The target was an ArsC family protein from Gammaproteobacteria.

Target sequence: MTILYGIHNCDTVKKAKAWLDKSKVAYQFHDLRKDGINEALLAQFVAKAGWNALINKRSTTYRSLPEEIKNNLTDEVAKATVLEQPTLLKRPLLINESELHLGFKAPQYQAIFGQEGATNV

Starting nanobody (VHH), numbered sequentially along the chain: QVQLQESGGGLVQAGGSLRLSCAASGYIGGIFLMGWYRQAPGKEREFVAAIISDTVLRYADSVKGRFTISRDNAKNTVYLQMNSLKPEDTAVYYCAAVRLSDDDVEEYWGQGTQVTVSS

Modelled complex:
Amino acid sequence: MTILYGIHNCDTVKKAKAWLDKSKVAYQFHDLRKDGINEALLAQFVAKAGWNALINKRSTTYRSLPEEIKNNLTDEVAKATVLEQPTLLKRPLLINESELHLGFKAPQYQAIFGQEGATNV
Amino acid sequence: QVQLQESGGGLVQAGGSLRLSCAASGYIGGIFLMGWYRQAPGKEREFVAAIISDTVLRYADSVKGRFTISRDNAKNTVYLQMNSLKPEDTAVYYCAAVRLSDDDVEEYWGQGTQVTVSS
């Protein structure tokens, strides 16, 4: 089971989808805005990667947060913030064989799926 | 900010062995993948072998059973032991690293080392 999570118009998500399509990898795409994100899905990401890895601290979303929130980013505050603004998460997120992978680079995906001859997309 | 240096390439007879090394230096915190990729003349670069999260080994089907990837954690160096080499293994071998940063992942490449297998 391979599920790619992201926001459909994000450049890095588009590149990941293009790589998966070209490489003939079967996957489902889950759009975090259109299909949503709930507490159960977010809990899965947190359990696998932890908040430090998941939060994109260089995103416009993160930089726009009130200092009060940034200074007190507890589990509950982070959860509430991400549920309201999923663009706070690093993208894409890939679940493959119960493993969570963050971001996209072609050599990363080539290694995950063991593909020979795949080129940079 | 990550530098990769390959070594160990050369000319070898079919059936022979070589050991490639790739040393990582610079800002190496957050590297979660190091691996080997190769490119023969006129062909696309292809995956050979990688270590993911220091515990998961991946190999291309064409090299399984012949090549072994390993890591010396103290030296931040990965090795590719290549046994039973065939002429079709002739290529430039590149080391790559993928690092998780605050905002995304980053890829880094070495300059490559030539492996030539003669019949």
């Amino acid at each position: 089971m391979t599920i790619l999570y992201g926001i459909h118009n994000c450049d890095t998500v588009k590149k990941a989808k293009a790589w998966l399509d070209k490489s003939k990898v079967a996957y489902q795409f889950h759009d975090l805005r259109k299909d949503g994100i709930n507490e159960a899905l977010l809990a899965q990401f947190v359990a696998k990667a932890g908040w430090n890895a998941l939060i994109n601290k260089r995103s416009t979303t993160y930089r726009s947060l009130p200092e009060e929130i940034k200074n007190n980013l507890t589990d509950e505050v982070a959860k509430a913030t991400v549920l309201e603004q999923p663009t706070l998460l690093k993208r894409p997120l890939l679940i493959n064989e119960s493993e969570l992978h963050l971001g996209f680079k072609a050599p990363q995906y080539q290694a995950i799926f063991g593909q020979e001859g795949a080129t940079n997309v | 900010q990550v530098q990769l240096q390959e070594s160990g390439g050369g000319l070898v007879q079919a059936g022979g062995s070589l050991r490639l090394s790739c040393a990582a230096s610079g800002y190496i915190g957050g590297i979660f993948l190091m691996g080997w990729y190769r490119q023969a003349p006129g062909k696309e670069r292809e995956f050979v072998a990688a270590i993911i999260s220091d515990t998961v080994l991946r190999y291309a089907d064409s090299v399984k059973g012949r090549f072994t990837i390993s890591r010396d954690n103290a030296k931040n160096t990965v090795y590719l032991q290549m046994n039973s080499l065939k002429p079709e293994d002739t290529a430039v071998y590149y080391c790559a690293a993928v690092r998780l940063s605050d905002d995304d992942v980053e890829e880094y490449w070495g300059q490559g080392t030539q492996v030539t297998v003669s019949s």

All structures and outcomes here were computed rather than measured, with each change judged by its effect on the predicted interface.

The first design combined I28T, R58K and V98I, and for binding to the target the set was predicted to be beneficial. In CDR2, the binder's R58 had only grazed target A111 and I112, whereas K58 rested against A111 and hydrogen-bonded to the I112 backbone. In CDR3, I98 sat more loosely on target Q108 than valine had, and CDR1 position 28 had no lasting contact either way. Binder F47 also gained a backbone hydrogen bond with target E116. No replacement could be credited alone, and all three went into the baseline.

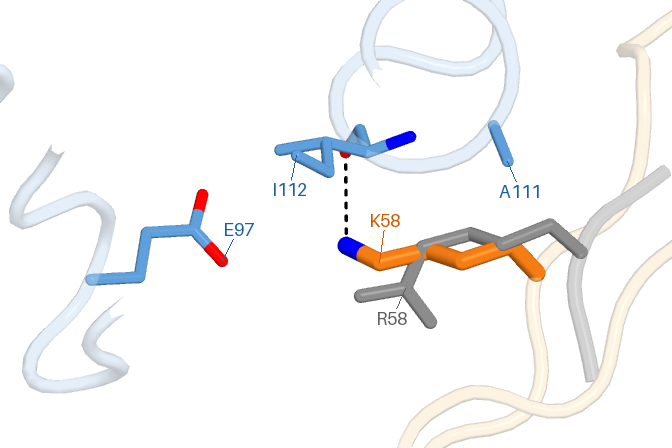
R58K beside target E97, A111 and I112, with the old side chain gray, the new one orange and target residues blue. Each close-up shows one of several predicted models, with close polar atoms joined by dashes; the text counts only contacts that most of the models share.

The binder with Y59D, L100Q and D104K was a much weaker predicted hit than the baseline. In CDR3, L100 had nestled against target A53, K90 and L102, while the more polar glutamine only brushed K90 and L102. Binder positions 59 and 104 lost their faint contacts, and F47 lost its backbone bond to target E116. Giving up leucine's nonpolar packing was one plausible cause, and the set was dropped.

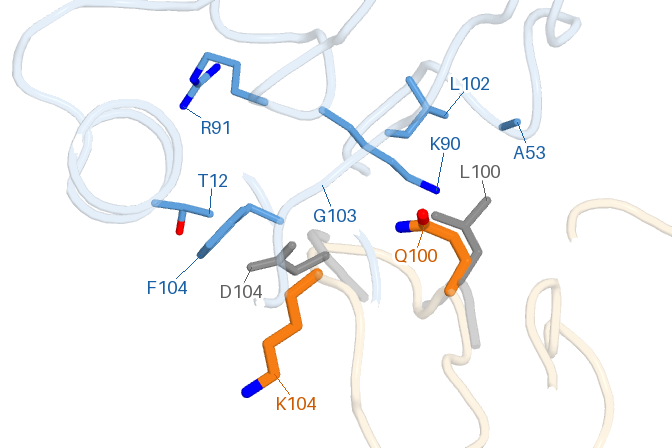
L100Q and D104K with target T12, A53, K90, R91 and L102 to F104.

The A50I, K58I and S101V variant was modelled as a far worse binder than the baseline. The nanobody adopted a different pose, with I50 near target E68 and I69, and I58 against target N72 and V77. Isoleucine cannot supply the side-chain hydrogen bond that lysine gave to target I112, which may have helped unseat the original arrangement. The baseline stayed as it was.

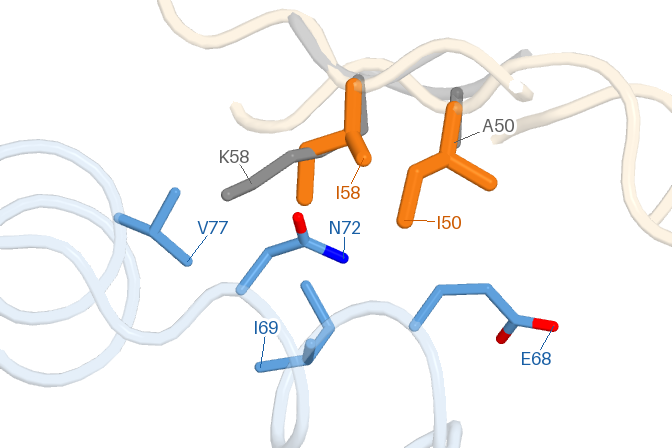
K58I and A50I near target E68, I69, N72 and V77, with the old binder laid onto the new pose.

For predicted binding, F32Y, K58L and L100Y together were very harmful. Both tyrosines found hydrogen bonds, Y32 to target H101 and Y100 to the target L102 backbone. However, L58 lost the bond to target I112, Y100 gave up leucine's packing against target A53 and K90, and framework Y37 came off target Q110. The new bonds apparently did not offset the losses, and nothing was kept.

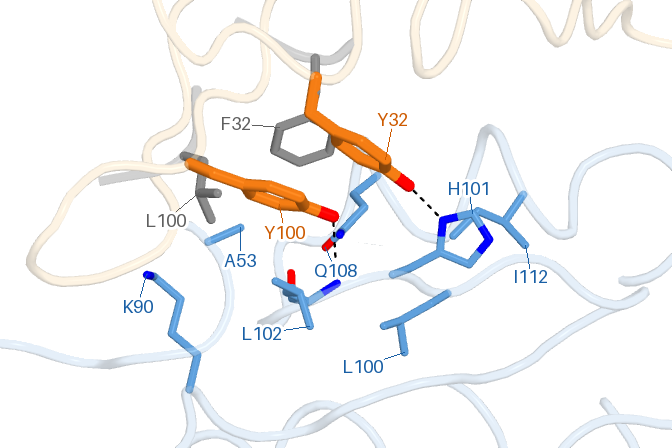
L100Y and F32Y among target residues including A53, K90, H101, L102 and Q108.

With L33S, K58H and D103Y, the binder was a much weaker computed hit than the baseline. Beforehand, binder L33 had leaned on target Q108, K58 had held target A111 and I112, and D103 had formed a salt bridge with target R58. The variant could not be placed reliably on the target, so there were no new contacts to show which replacement mattered. It was set aside.

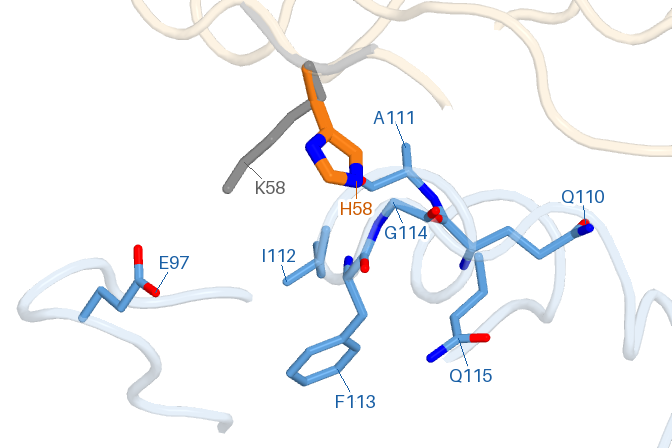
K58H near target E97 and Q110 to Q115, with the variant laid onto the earlier design's pose.

The CDR3 variant carrying L100Y, S101Y and D102Q was predicted to bind worse than the baseline. Y100 again bonded to the target L102 backbone while leaving A53 and K90. Binder position 102 moved its backbone hydrogen bond from target K57 to R58, and V105 came off target F104. Binder D103 gained a salt bridge with target K90, but the rearranged loop seemed a poorer fit overall and was not kept.

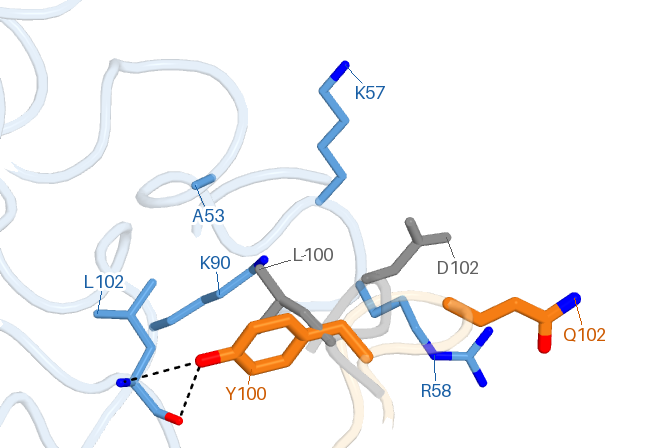
D102Q and L100Y with target A53, K57, R58, K90 and L102.

On its own, V105Q was harmful to predicted binding. This CDR3 valine had lain across target G103, F104 and K105. Glutamine added a hydrogen bond to the target L102 backbone but lost F104, and binder L100 pulled away from target A53 and K90. That suggested a compact nonpolar side chain suited this patch better than a long polar one, and valine stayed.

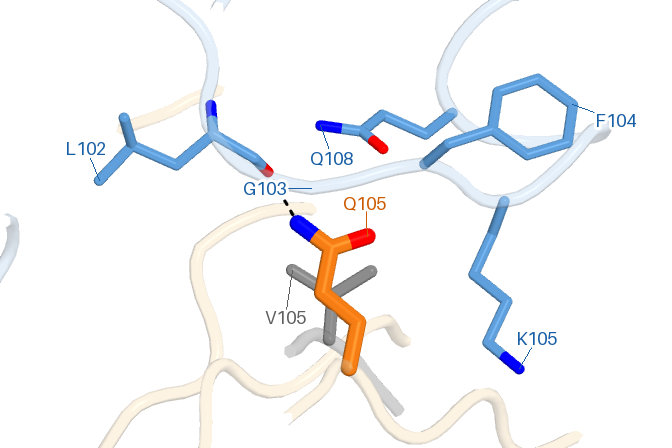
V105Q beside target L102, G103, F104, K105 and Q108.

The binder with D104G was a stronger predicted hit than the baseline. The CDR3 aspartate had only skimmed target T12, K90, R91, G103 and F104, and glycine kept just a light touch on K90. Binder F32 also loosened from target Q108, so the contacts did not explain the gain. Glycine may have eased the loop's turn or avoided the cost of partly burying a poorly paired charge. D104G joined the baseline.

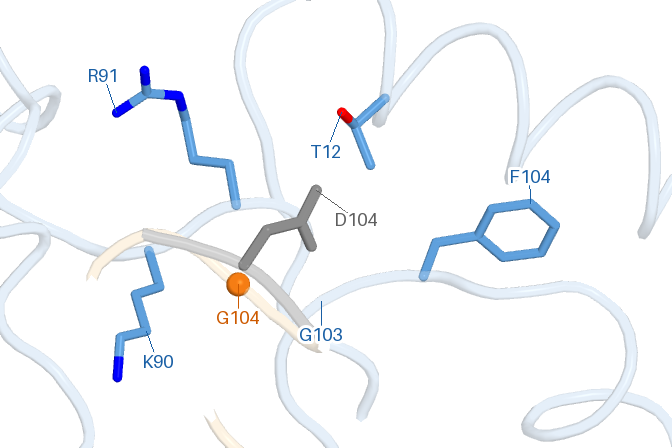
D104G with target T12, K90, R91, G103 and F104.

The F32D variant was computed to be a better binder than that updated baseline. By then the CDR1 phenylalanine hardly reached target Q108, and aspartate made no persistent contact, while binder L100 lost its packing on target A53. No new interaction accounted for the result, although replacing an underused aromatic ring with a water-friendly group might have helped. F32D was carried forward.

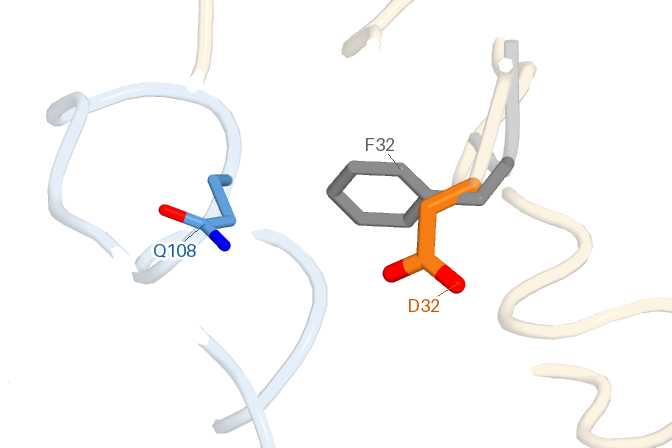
F32D shown with target Q108.

For binding to the target, V56K was predicted to be inconsequential. At this CDR2 position, lysine kept valine's packing on target E99 and added a salt bridge with target E116, while binder L57 gained contacts with target G117 and A118. Meanwhile, framework E46 left target E116 and F47 came off target G114. The gains and losses may have cancelled, and V56 was retained.

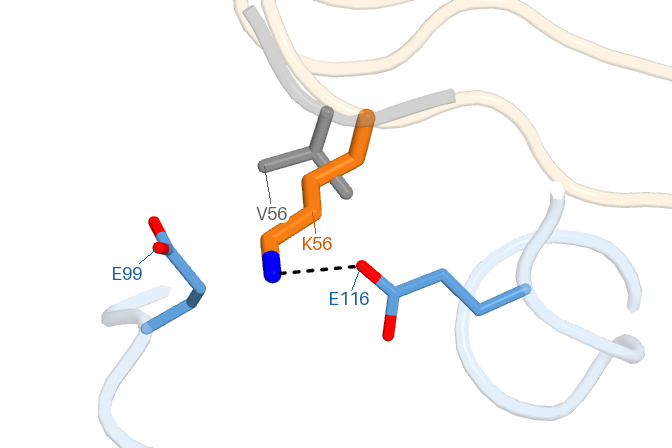
V56K with target E99 and E116.

The binder with K58R, a return to the starting residue, was a comparable predicted hit to the baseline. Lysine by now also formed a salt bridge with target E97, and arginine reproduced it along with the A111 packing and the I112 backbone bond. Either long, positive side chain seemed to serve here, a caution against crediting the first design's gain to R58K alone. K58 stayed.

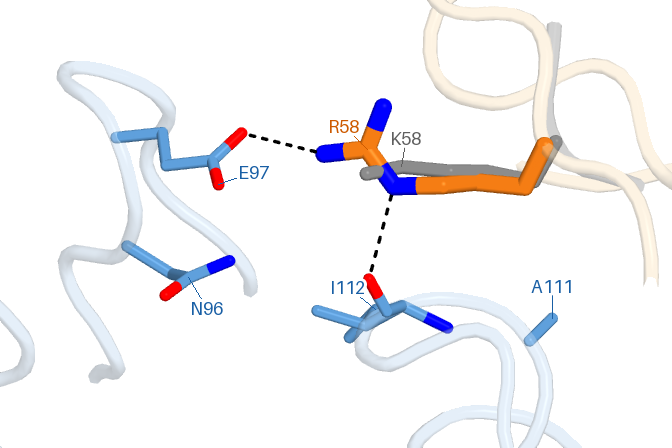
K58R beside target N96, E97, A111 and I112.

The S101G variant was modelled as about as good a binder as the baseline. This CDR3 residue hydrogen-bonded to target K90 through its own backbone, and glycine did the same. The serine hydroxyl therefore appeared dispensable, but removing it offered no clear advantage and S101 remained.

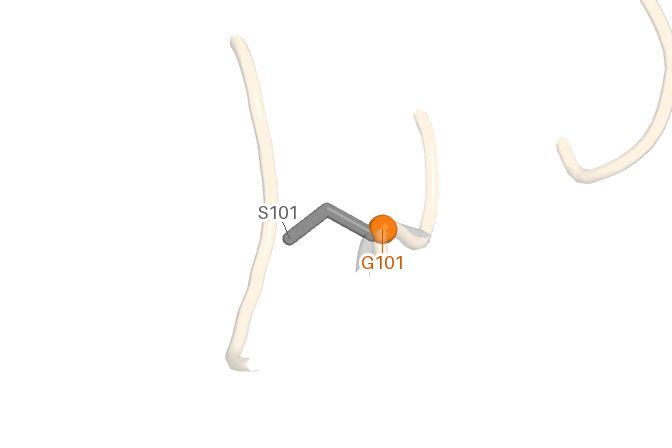
S101G, with no target residue near enough to be drawn.

V105A was harmful to computed binding. Valine had covered target G103 and F104, whereas alanine reached only G103, and binder D102 lost its backbone bond with target K57. Extra CDR2 contacts, including a salt bridge from K58 to target E99, did not compensate. Both alanine and glutamine had now lost F104, which pointed to valine's branched shape as the useful feature. The baseline kept it.

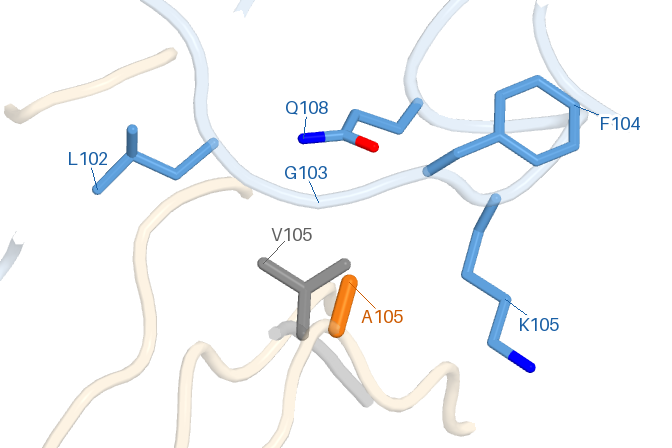
V105A beside target L102, G103, F104, K105 and Q108.

With L33F, the binder was a weaker predicted hit than the baseline. The CDR1 leucine had only lightly touched target Q108 and A111, and phenylalanine pressed more fully against both. However, binder I52 lost its packing on target A111 and I112, and K58 lost its bond to the I112 backbone. The larger ring probably made its contacts at the expense of CDR2, and L33 was retained.

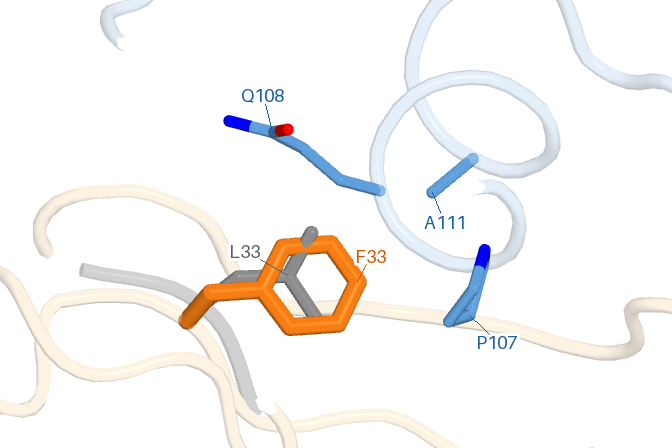
L33F with target P107, Q108 and A111.

The design combining V56S, D103I and G104N was predicted to be a worse binder than the baseline. S56 had less contact with target E99, I103 still lay against target R58, and N104 made only glancing contacts. Elsewhere, binder K58 lost its bond to target I112, and L100 came off target L102. Restoring a side chain at 104 may have contributed, given the D104G result, but this design did not isolate it. None of the three was kept.

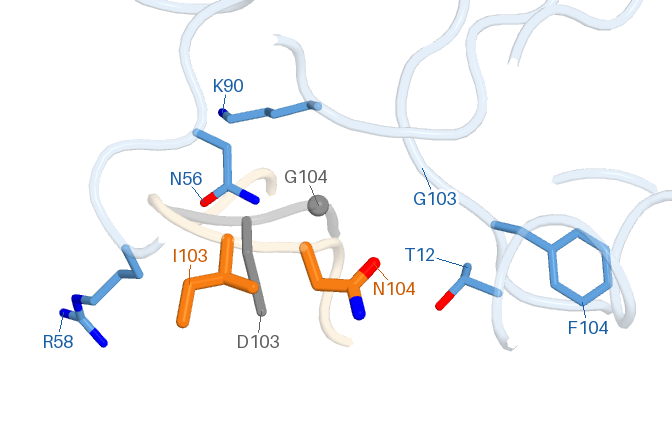
D103I and G104N with target T12, N56, R58, K90, G103 and F104.

For modelled binding, D103W made little difference. In this baseline the CDR3 aspartate rested against target R58 without its earlier salt bridge, and tryptophan rested there too, although binder D102 lost its own contact with that arginine. Position 103 thus seemed to tolerate bulk and not to require a negative charge. D103 stayed in place.

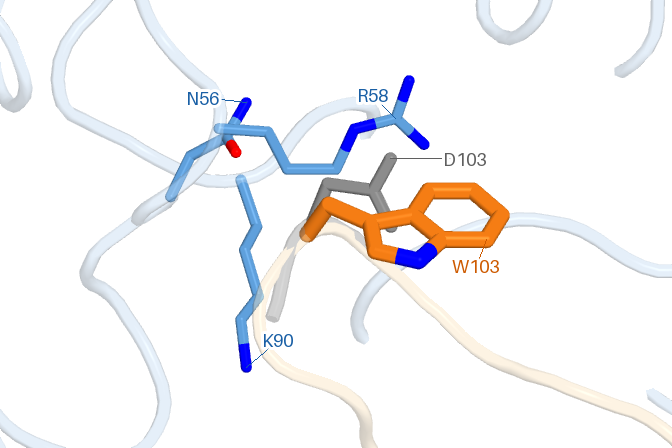
D103W beside target N56, R58 and K90.

The binder with E107Y was a far weaker predicted hit than the baseline. The CDR3 glutamate had lain against target K105 and P107, and with tyrosine no dependable binding arrangement emerged. Losing a negative charge near K105 or forcing a ring against P107 could each have been responsible, but there were no new contacts to distinguish them. E107 was kept.

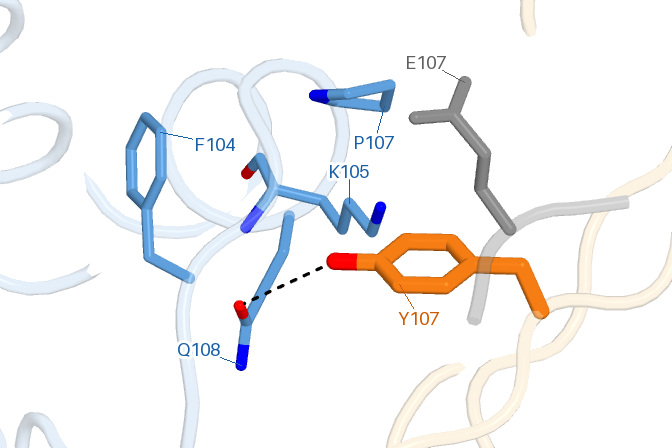
E107Y with target F104, K105, P107 and Q108.

The V56I variant was expected to bind about as well as the baseline. Isoleucine sat against target E99 just as valine had, and its extra carbon found no new partner. Together with V56K, this suggested that the position had room for longer side chains without benefiting from them. The baseline was unchanged.

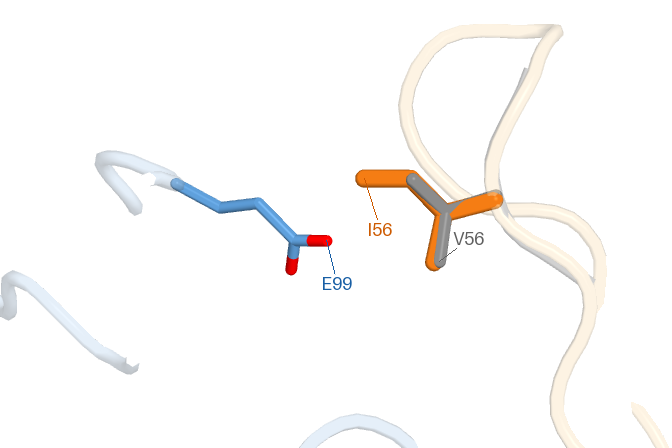
V56I beside target E99.

The best design overall carried I28T, F32D, R58K, V98I and D104G. It was predicted to bind far better than the starting nanobody, with a confidently modelled interface.

Its sequence: QVQLQESGGGLVQAGGSLRLSCAASGYTGGIDLMGWYRQAPGKEREFVAAIISDTVLKYADSVKGRFTISRDNAKNTVYLQMNSLKPEDTAVYYCAAIRLSDDGVEEYWGQGTQVTVSS

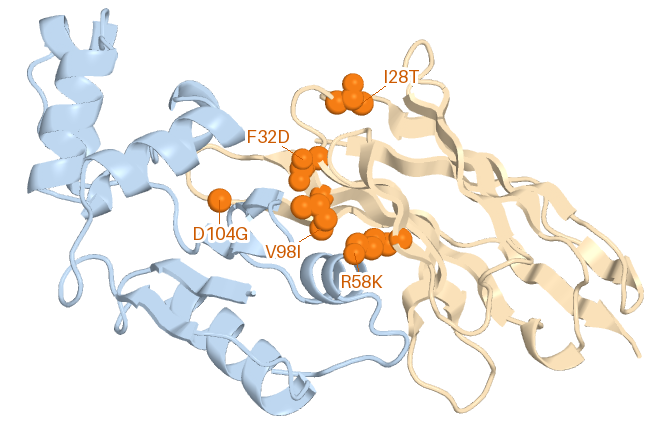
The whole final complex, with the target pale blue, the binder pale orange and side chains that differ from the start as orange spheres.

For this target, the predictions favored a binder that used its framework as well as its loops. Binder Y37 and W109 met target P107, F47 spread from target Q110 and A111 to E116, and R38 and S62 made polar contacts with E116, though none of these was varied. In CDR2, I52 covered target A111 and I112. Position 58 did best with lysine or arginine, which could pair with target E97 and bond to the I112 backbone, although other residues there were tried only in combinations.

In CDR3, the clearest predicted preferences were glycine at 104, valine at 105 against target G103 and F104, and glutamate over tyrosine at 107 beside target K105 and P107. Leucine at 100, against target L102, also looked preferable, on the weaker evidence of combined replacements. Binder positions 101 and 102 supplied backbone bonds to target K90 and K57, while 56, 101 and 103 tolerated the single replacements tried.

In CDR1, the predictions favored aspartate over phenylalanine at 32 and leucine over phenylalanine at 33. They argued against adding bulk that disturbed neighboring contacts, and against trading well-fitted nonpolar packing for a new hydrogen bond.